A binder for this site on HybE, a [NiFe]-hydrogenase assembly chaperone, has to cover aromatic and aliphatic side chains spread over helices, strands and loops. Acidic residues and exposed backbone lie among them, so burying nonpolar surface must be reconciled with satisfying polar groups.

Target sequence: MIDAQADGGSDIGPAPGPTAAGDADPGARLVALWRGVAARMADLPIYNPRLDVHTTAFRRHGAWRIGVVTTPWFMNVVAVPDAVEALPPAGHEVAIELPDGVLDAIAADLDGFGRLAMASLFSPMDDFADAEATMAVGEAALEELLAPPPPPPKPAMAVAVDRRALLFGRRPEARP

Starting binder, a 68-residue minibinder with three helices: MEKSLKEQFEEVLEKNKELFDLLKKGKPSSIFEIVEALLKNEDDEELIKKYREAQKAFNRLYIKVINQ

Modelled complex:
């Protein structure tokens, strides 16, 4: 049996996979997706009814489009790959290189969207009183994630706190 | 059939109750205020690791919600 009969004259090339890899505006689709499950989440103790679903704009970083998606139950950095082959199967951890660190994320294959990676800034969202606060925090976090690395600060005598550790989860091994 | 999604979320919350109680110190204006609060009370690496592990557990559940 021969499988090489894919070149018809009328070239309706193979449909792209159901992924969002070529999606120019993943934010709107992600909002619709997460709003679609809000009723199921509303019965759970992690649900904060004062919040809503929204995103930052998604920004290009290499082969990724990166944004912050906020819901009544999480605020996540979301990275959408140009090619789904850049991500392992759903549930597996993946490291994504950003300008000043590595995002330690979980790969997901979301029905109705496709494959992406996500990492939480907040989960759950109990500490937020309103959606405007979440918008401000999400925008600031995205700016920080994509900013060029700052010059190394001079440490004080006291132990310097690496504030970026929570944001990235871990730093590249630069020294023993 | 396994535990319901509601039960699975409740288990993650219960397992990490002390961590989340520490984080209830007010409204955060940035992720960095949470890091500072954690570091005042414990070794920074242990609390940060616990927080990241809890977040990963939640994210796996969120994936299940979408795909069911």
């Amino acid at each position: 049996m021969i499988d090489a009969q894919a070149d018809g004259g009328s070239d309706i090339g193979p449909a792209p996979g159901p992924t969002a890899a070529g999606d120019a505006d993943p934010g709107a689709r992600l909002v619709a997706l997460w709003r679609g499950v809000a009723a199921r989440m509303a019965d759970l103790p992690i649900y904060n009814p004062r919040l809503d679903v929204h995103t930052t704009a998604f920004r290009r970083h290499g082969a990724w489009r990166i944004g912050v998606v906020t819901t009544p139950w999480f605020m996540n950095v979301v990275a959408v790959p140009d090619a789904v082959e850049a991500l392992p199967p759903a549930g597996h951890e993946v490291a994504i290189e950003l300008p000043d660190g590595v995002l330690d994320a979980i790969a997901a294959d979301l029905d109705g969207f496709g494959r992406l990676a996500m990492a939480s800034l907040f989960s759950p969202m109990d500490d937020f009183a309103d959606a405007e606060a979440t918008m401000a925090v999400g925008e600031a976090a995205l700016e920080e994630l994509l900013a060029p690395p700052p010059p190394p600060p001079k440490p004080a005598m006291a132990v310097a706190v690496d504030r970026r550790a929570l944001l990235f989860g871990r730093r590249p091994e630069a020294r023993p | 059939m396994e535990k319901s999604l509601k039960e699975q979320f409740e288990e993650v919350l219960e397992k990490n109750k002390e961590l989340f109680d520490l984080l209830k110190k007010g409204k955060p204006s940035s992720i960095f205020e949470i890091v500072e609060a954690l570091l005042k009370n414990e070794d920074d690496e242990e609390l940060i690791k616990k927080y990241r592990e809890a977040q990963k557990a939640f994210n796996r559940l969120y994936i299940k919600v979408i795909n069911q």

All structures and binding effects described here came from computation rather than experiment. Each candidate was compared with the parent sequence, the best design up to that point.

## Candidate 1: E45→K

E45→K was computed to be essentially neutral, and the parent sequence was kept. Neither side chain at this binder loop position held a steady contact with HybE, which may explain why reversing the charge mattered little. Elsewhere, binder F58 lost its contact with target P124.

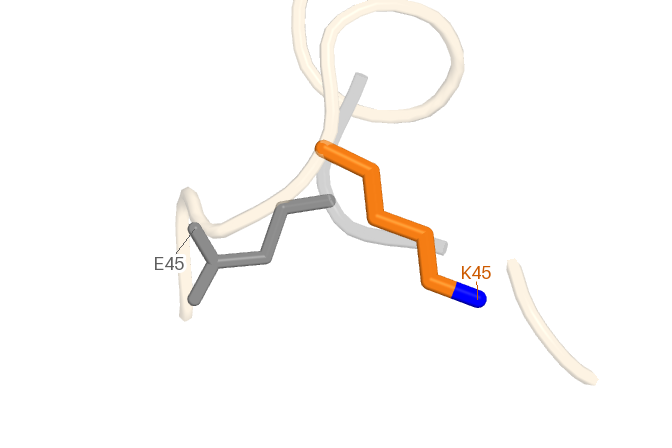
E45→K, with the old side chain in gray and the new in orange; target residues, blue in these close-ups, are too distant to appear here. Throughout, dashed lines are the polar contacts of just the one model drawn; the discussion ignores those that don't recur across predictions.

## Candidate 2: F58→H

F58→H, in helix 3, was computed to be unfavorable. The phenylalanine had rested against target I46, S123 and P124. Histidine kept only S123, adding a hydrogen bond to it, and the binder shifted. That bond apparently did not repay the loss of nonpolar contact.

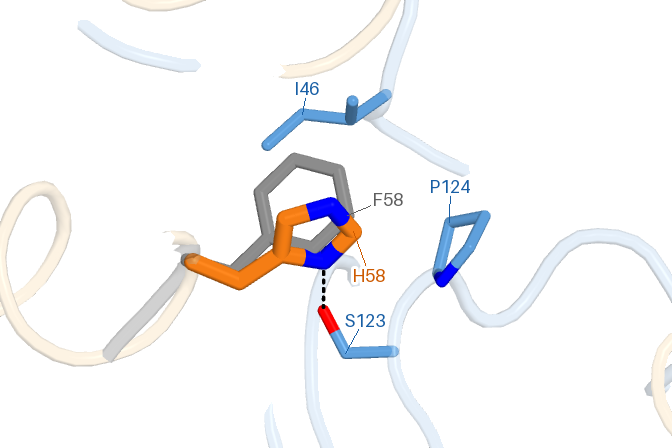
F58→H beside target I46, S123 and P124.

## Candidate 3: Q55→S/V65→Q

The helix 3 pair Q55→S/V65→Q was computed to be strongly unfavorable. Binder Q55 had lain against target S120 and S123, whereas the shorter serine only grazed S120. Glutamine at 65 retained valine's contacts with target V37 and M41 and its backbone hydrogen bond to R40, but placed an amide against nonpolar groups. Either edit could have been responsible.

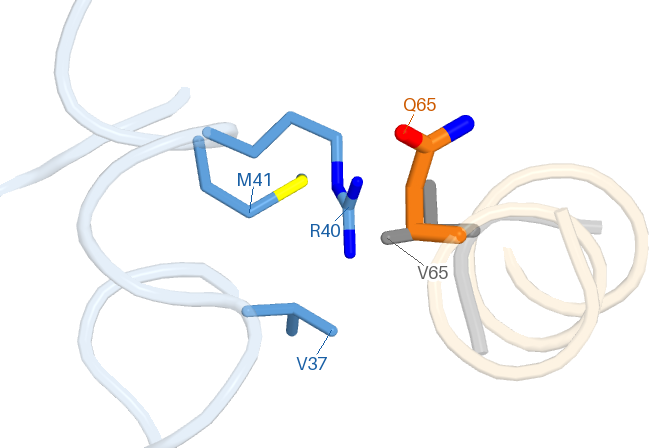
V65→Q beside target V37, R40 and M41.

## Candidate 4: F9→D

For F9→D, the computed effect was strongly unfavorable. This helix 1 ring had covered target M41, L44 and I46, and with aspartate no reliable binding arrangement emerged. A small, charged side chain is probably a poor substitute on such a hydrophobic patch.

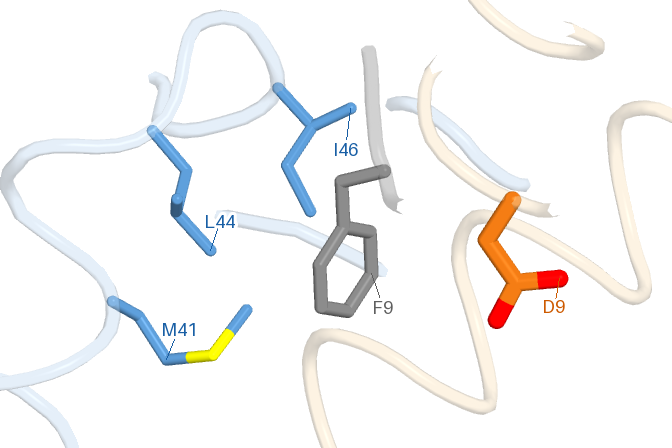
F9→D, laid onto the parent's pose, with target M41, L44 and I46.

## Candidate 5: E10→P/K56→I

E10→P/K56→I was computed to be highly unfavorable and left the binder's placement uncertain. Binder E10 had only brushed target P45, but proline could disrupt helix 1. In helix 3, K56 had touched target I106 and formed salt bridges with E93 and D104, which isoleucine cannot make. The two possible costs were not separated.

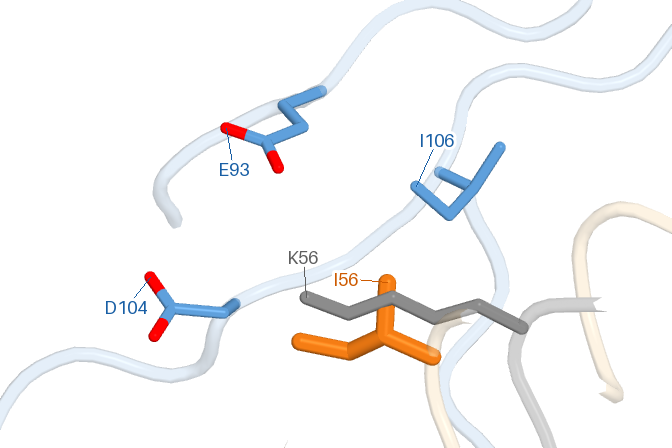
K56→I near target E93, D104 and I106.

## Candidate 6: S30→T

S30→T, in helix 2, was computed to be favorable and became the parent sequence. Serine had made glancing contact with target F122, while threonine had no steady target partner. The binder shifted on HybE, but the contacts at position 30 do not explain the gain.

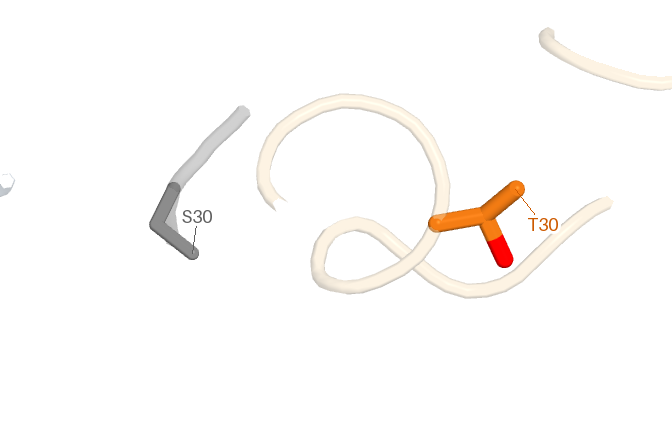
S30→T, with the old binder laid onto the new pose and no target residue near enough to draw.

## Candidate 7: Y62→N

The helix 3 edit Y62→N was computed to be unfavorable. Tyrosine had nestled among target W34, M41, W73 and F74, hydrogen bonding to S123 and the W73 backbone. Asparagine offered a hydrogen bond to W73 and contact with F74. As the binder moved, its V35 and L39 also lost target L121 and L145, respectively. A small amide seems ill suited to this largely aromatic pocket.

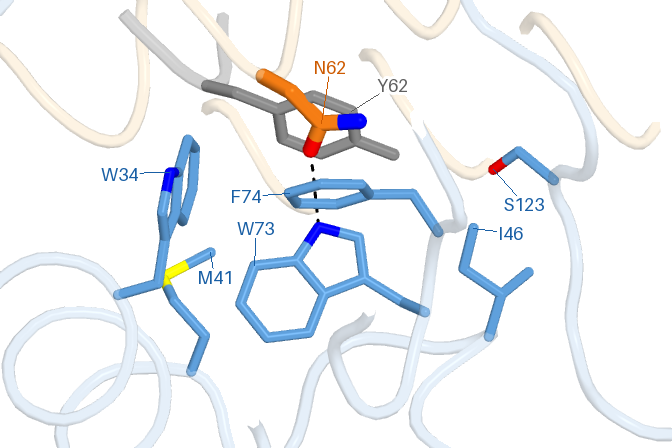
Y62→N among target W34, M41, I46, W73, F74 and S123.

## Candidate 8: F20→Q/E36→Y

F20→Q/E36→Y was computed to be very unfavorable, with no dependable model of the complex. Binder F20 in helix 1 had leaned on target P124, while E36 in helix 2 had scarcely reached F168. Losing the ring against proline is a plausible cause, though the bulky new tyrosine may have contributed.

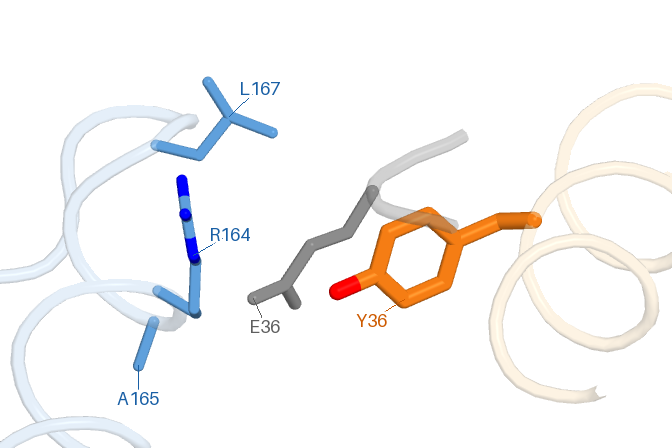
E36→Y, laid onto the parent's pose, near target R164, A165 and L167.

## Candidate 9: F9→N/F32→L

With F9→N/F32→L, the computed effect was strongly unfavorable, and the binder had no well-defined placement. Binder F9 had covered target M41, L44 and I46, and F32 in helix 2 had met target F122 and F168. Asparagine, like aspartate before it, removed the hydrophobic ring at 9, so the result cannot show whether leucine would serve at 32.

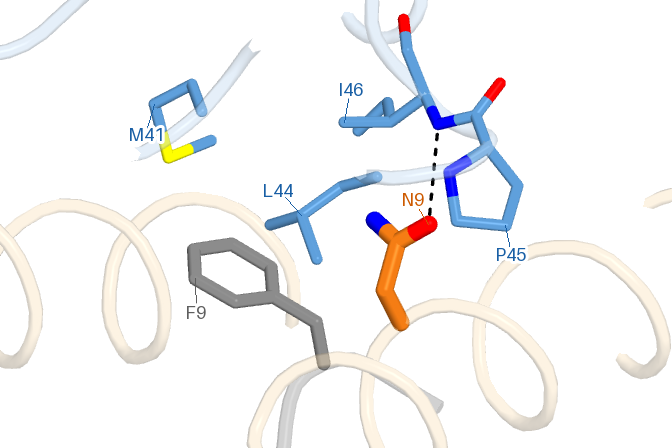
F9→N near target M41, L44, P45 and I46.

## Candidate 10: R60→Y/Y62→V

R60→Y/Y62→V, both in helix 3, was computed to be favorable, and both edits joined T30 in the parent sequence. Neither residue at 60 had a steady target contact. Valine at 62 still touched target W34, W73 and F74, giving up M41 and both of tyrosine's hydrogen bonds.

The binder settled differently: its L39 gained target A141 and E144, and its I31 reached D127, while its K56 lost the salt bridge to E93. Set beside the asparagine result, this suggests that nonpolar character matters more than hydrogen bonding at 62, although neither edit was tested alone.

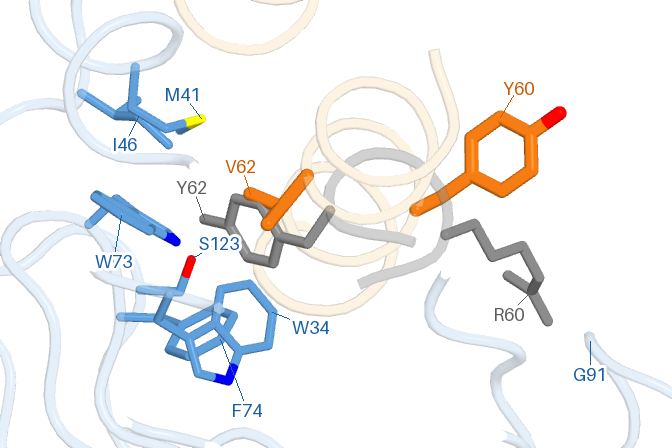
R60→Y/Y62→V with target W34, M41, I46, W73, F74, G91 and S123.

## Candidate 11: K6→R/E10→K

The helix 1 pair K6→R/E10→K was computed to be highly unfavorable and gave no trustworthy complex. Binder K6 had lain against target L44, and E10 had skimmed P45. These modest contacts do not account for so large an effect; added positive charge may have disturbed the helix itself.

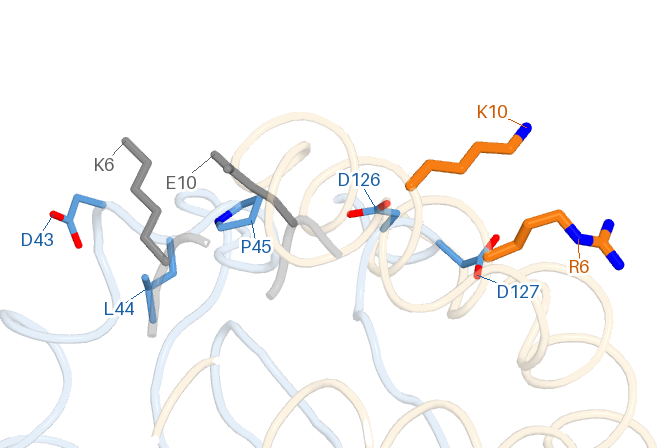
K6→R/E10→K, laid onto the parent's pose, near target D43, L44, P45, D126 and D127.

## Candidate 12: S29→T/V65→A

S29→T/V65→A was computed to be strongly unfavorable. Position 29, in helix 2, had no steady target contact before or after. Alanine at 65 still touched target M41, but the backbone hydrogen bond to R40 disappeared. The binder also shifted, breaking the bond between its N41 and target D104. This pair alone could not assign the cost to either edit.

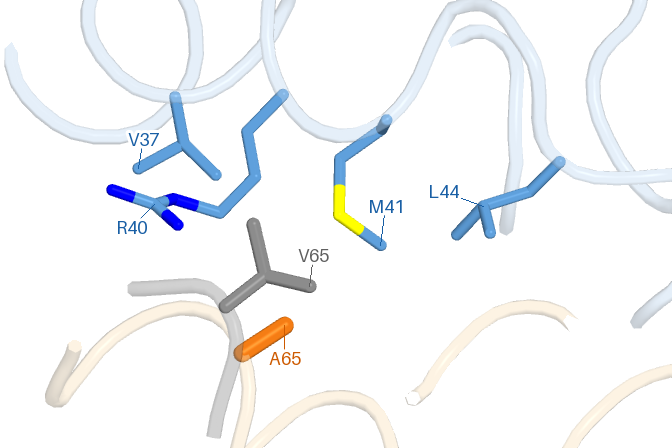
V65→A beside target V37, R40, M41 and L44.

## Candidate 13: K6→E/F32→D

The computed effect of K6→E/F32→D was very unfavorable, with the binding arrangement unresolved. In the parent sequence, K6 touched target L44, and F32 sat against target F122, F128 and V137. Both edits introduced acids beside hydrophobic groups, and desolvating aspartate in that aromatic cluster would be expected to be especially costly.

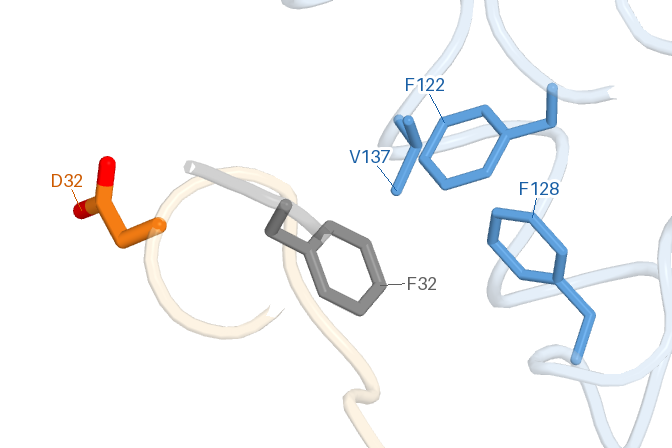
F32→D, laid onto the parent's pose, with target F122, F128 and V137.

## Candidate 14: S29→T

On its own, S29→T was computed to be strongly unfavorable and yielded no reliable placement. Serine had no steady target partner, so contacts offer no explanation; a branched side chain may fit poorly at this point in helix 2. The alanine in candidate 12 therefore need not have caused that loss.

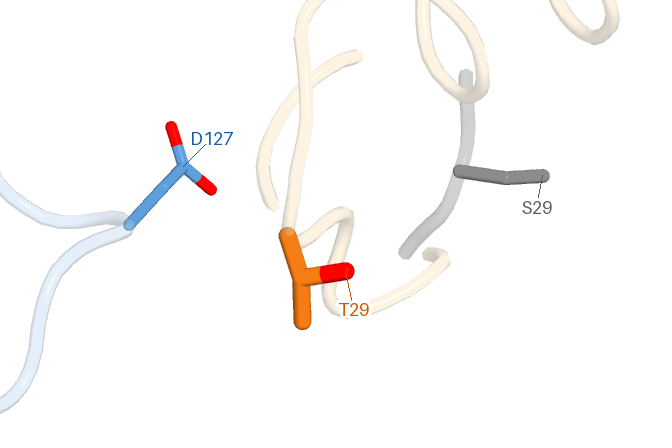
S29→T, laid onto the parent's pose, near target D127.

## Candidate 15: L22→I/F32→D

L22→I/F32→D was computed to be highly unfavorable. Position 22, in helix 1, made no steady target contact with either residue. Aspartate at 32 left target F122, F128 and V137 and only grazed R163, while binder V35 lost target L121 and F122 as the pose moved. This again pointed to a need for nonpolar bulk at 32, without isolating it.

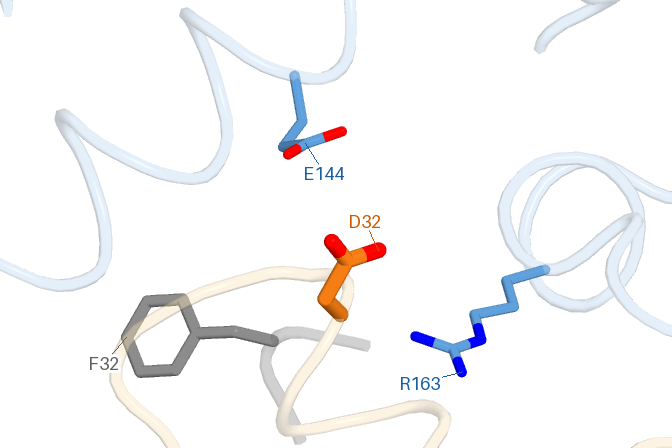
F32→D, with the old binder laid onto the new pose, near target E144 and R163.

## Candidate 16: L39→N/I66→V

For L39→N/I66→V, the computed outcome was strongly unfavorable. Binder L39 in helix 2 had spanned target L121, A141, E144 and L145, but asparagine merely brushed A160. Valine at 66, in helix 3, kept target W34 and V37 and exchanged L33 for L110. The binder shifted, and its F32 lost target F122 and F128. The polar edit at 39 seems the likelier cause.

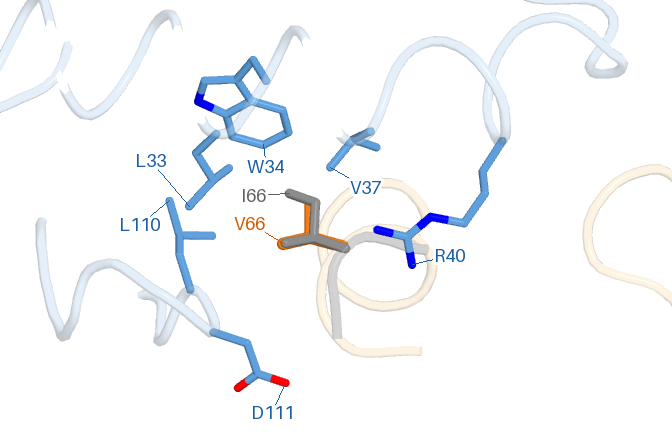
I66→V among target L33, W34, V37, R40, L110 and D111.

## Candidate 17: F20→Q/I66→Y

F20→Q/I66→Y was computed to be very unfavorable and produced no credible complex. Glutamine again replaced the ring that met target P124. Tyrosine may also have been too large for the space that binder I66 occupied against target L33, W34 and V37.

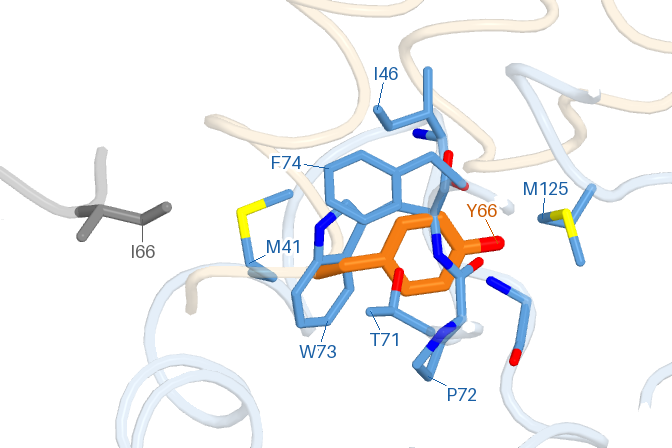
I66→Y, laid onto the parent's pose, with target M41, I46, N48, T71, P72, W73, F74 and M125.

## The resulting design

The best design was candidate 10, carrying S30→T/R60→Y/Y62→V. It was computed to be far more favorable than the start, with a confidently predicted interface.

Final sequence: MEKSLKEQFEEVLEKNKELFDLLKKGKPSTIFEIVEALLKNEDDEELIKKYREAQKAFNYLVIKVINQ

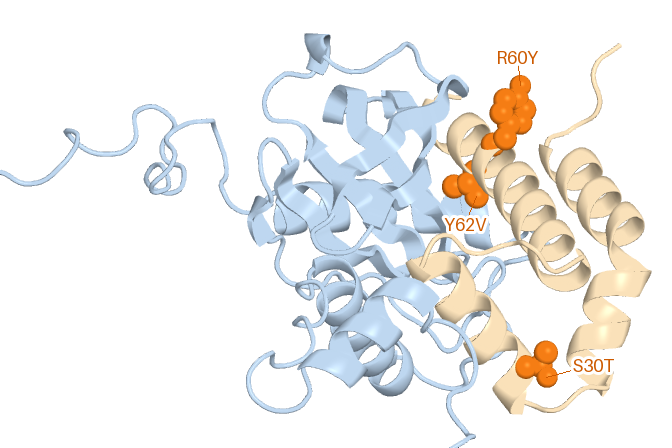
The final complex, with HybE in pale blue, the binder in pale orange and side chains that differ from the start as orange spheres.

## What HybE asks of a binder

The predictions favor hydrophobic contact from all three helices. The clearest cases are phenylalanines at binder 9, against target L44, P45 and I46, and at binder 58, against target I46, S123 and P124. Paired edits also support keeping binder F20 on target P124, binder F32 in the target's F122/F128/V137 cluster, and binder L39 against target L121 and L145.

Toward the end of helix 3, the predictions are consistent with compact aliphatic residues: binder V62 against target W34, W73 and F74, V65 against M41, and I66 against L33, W34 and V37. Polar residues complete the modelled interface, with binder N41 bonding to target D104, N59 to N76, and Q55 and N67 to target backbone.

The predictions disfavor acids or amides in place of the hydrophobic anchors, and trading nonpolar coverage for a single hydrogen bond. They also favor serine over threonine at binder 29 but the reverse at 30, so even positions without steady target contacts need to be checked individually.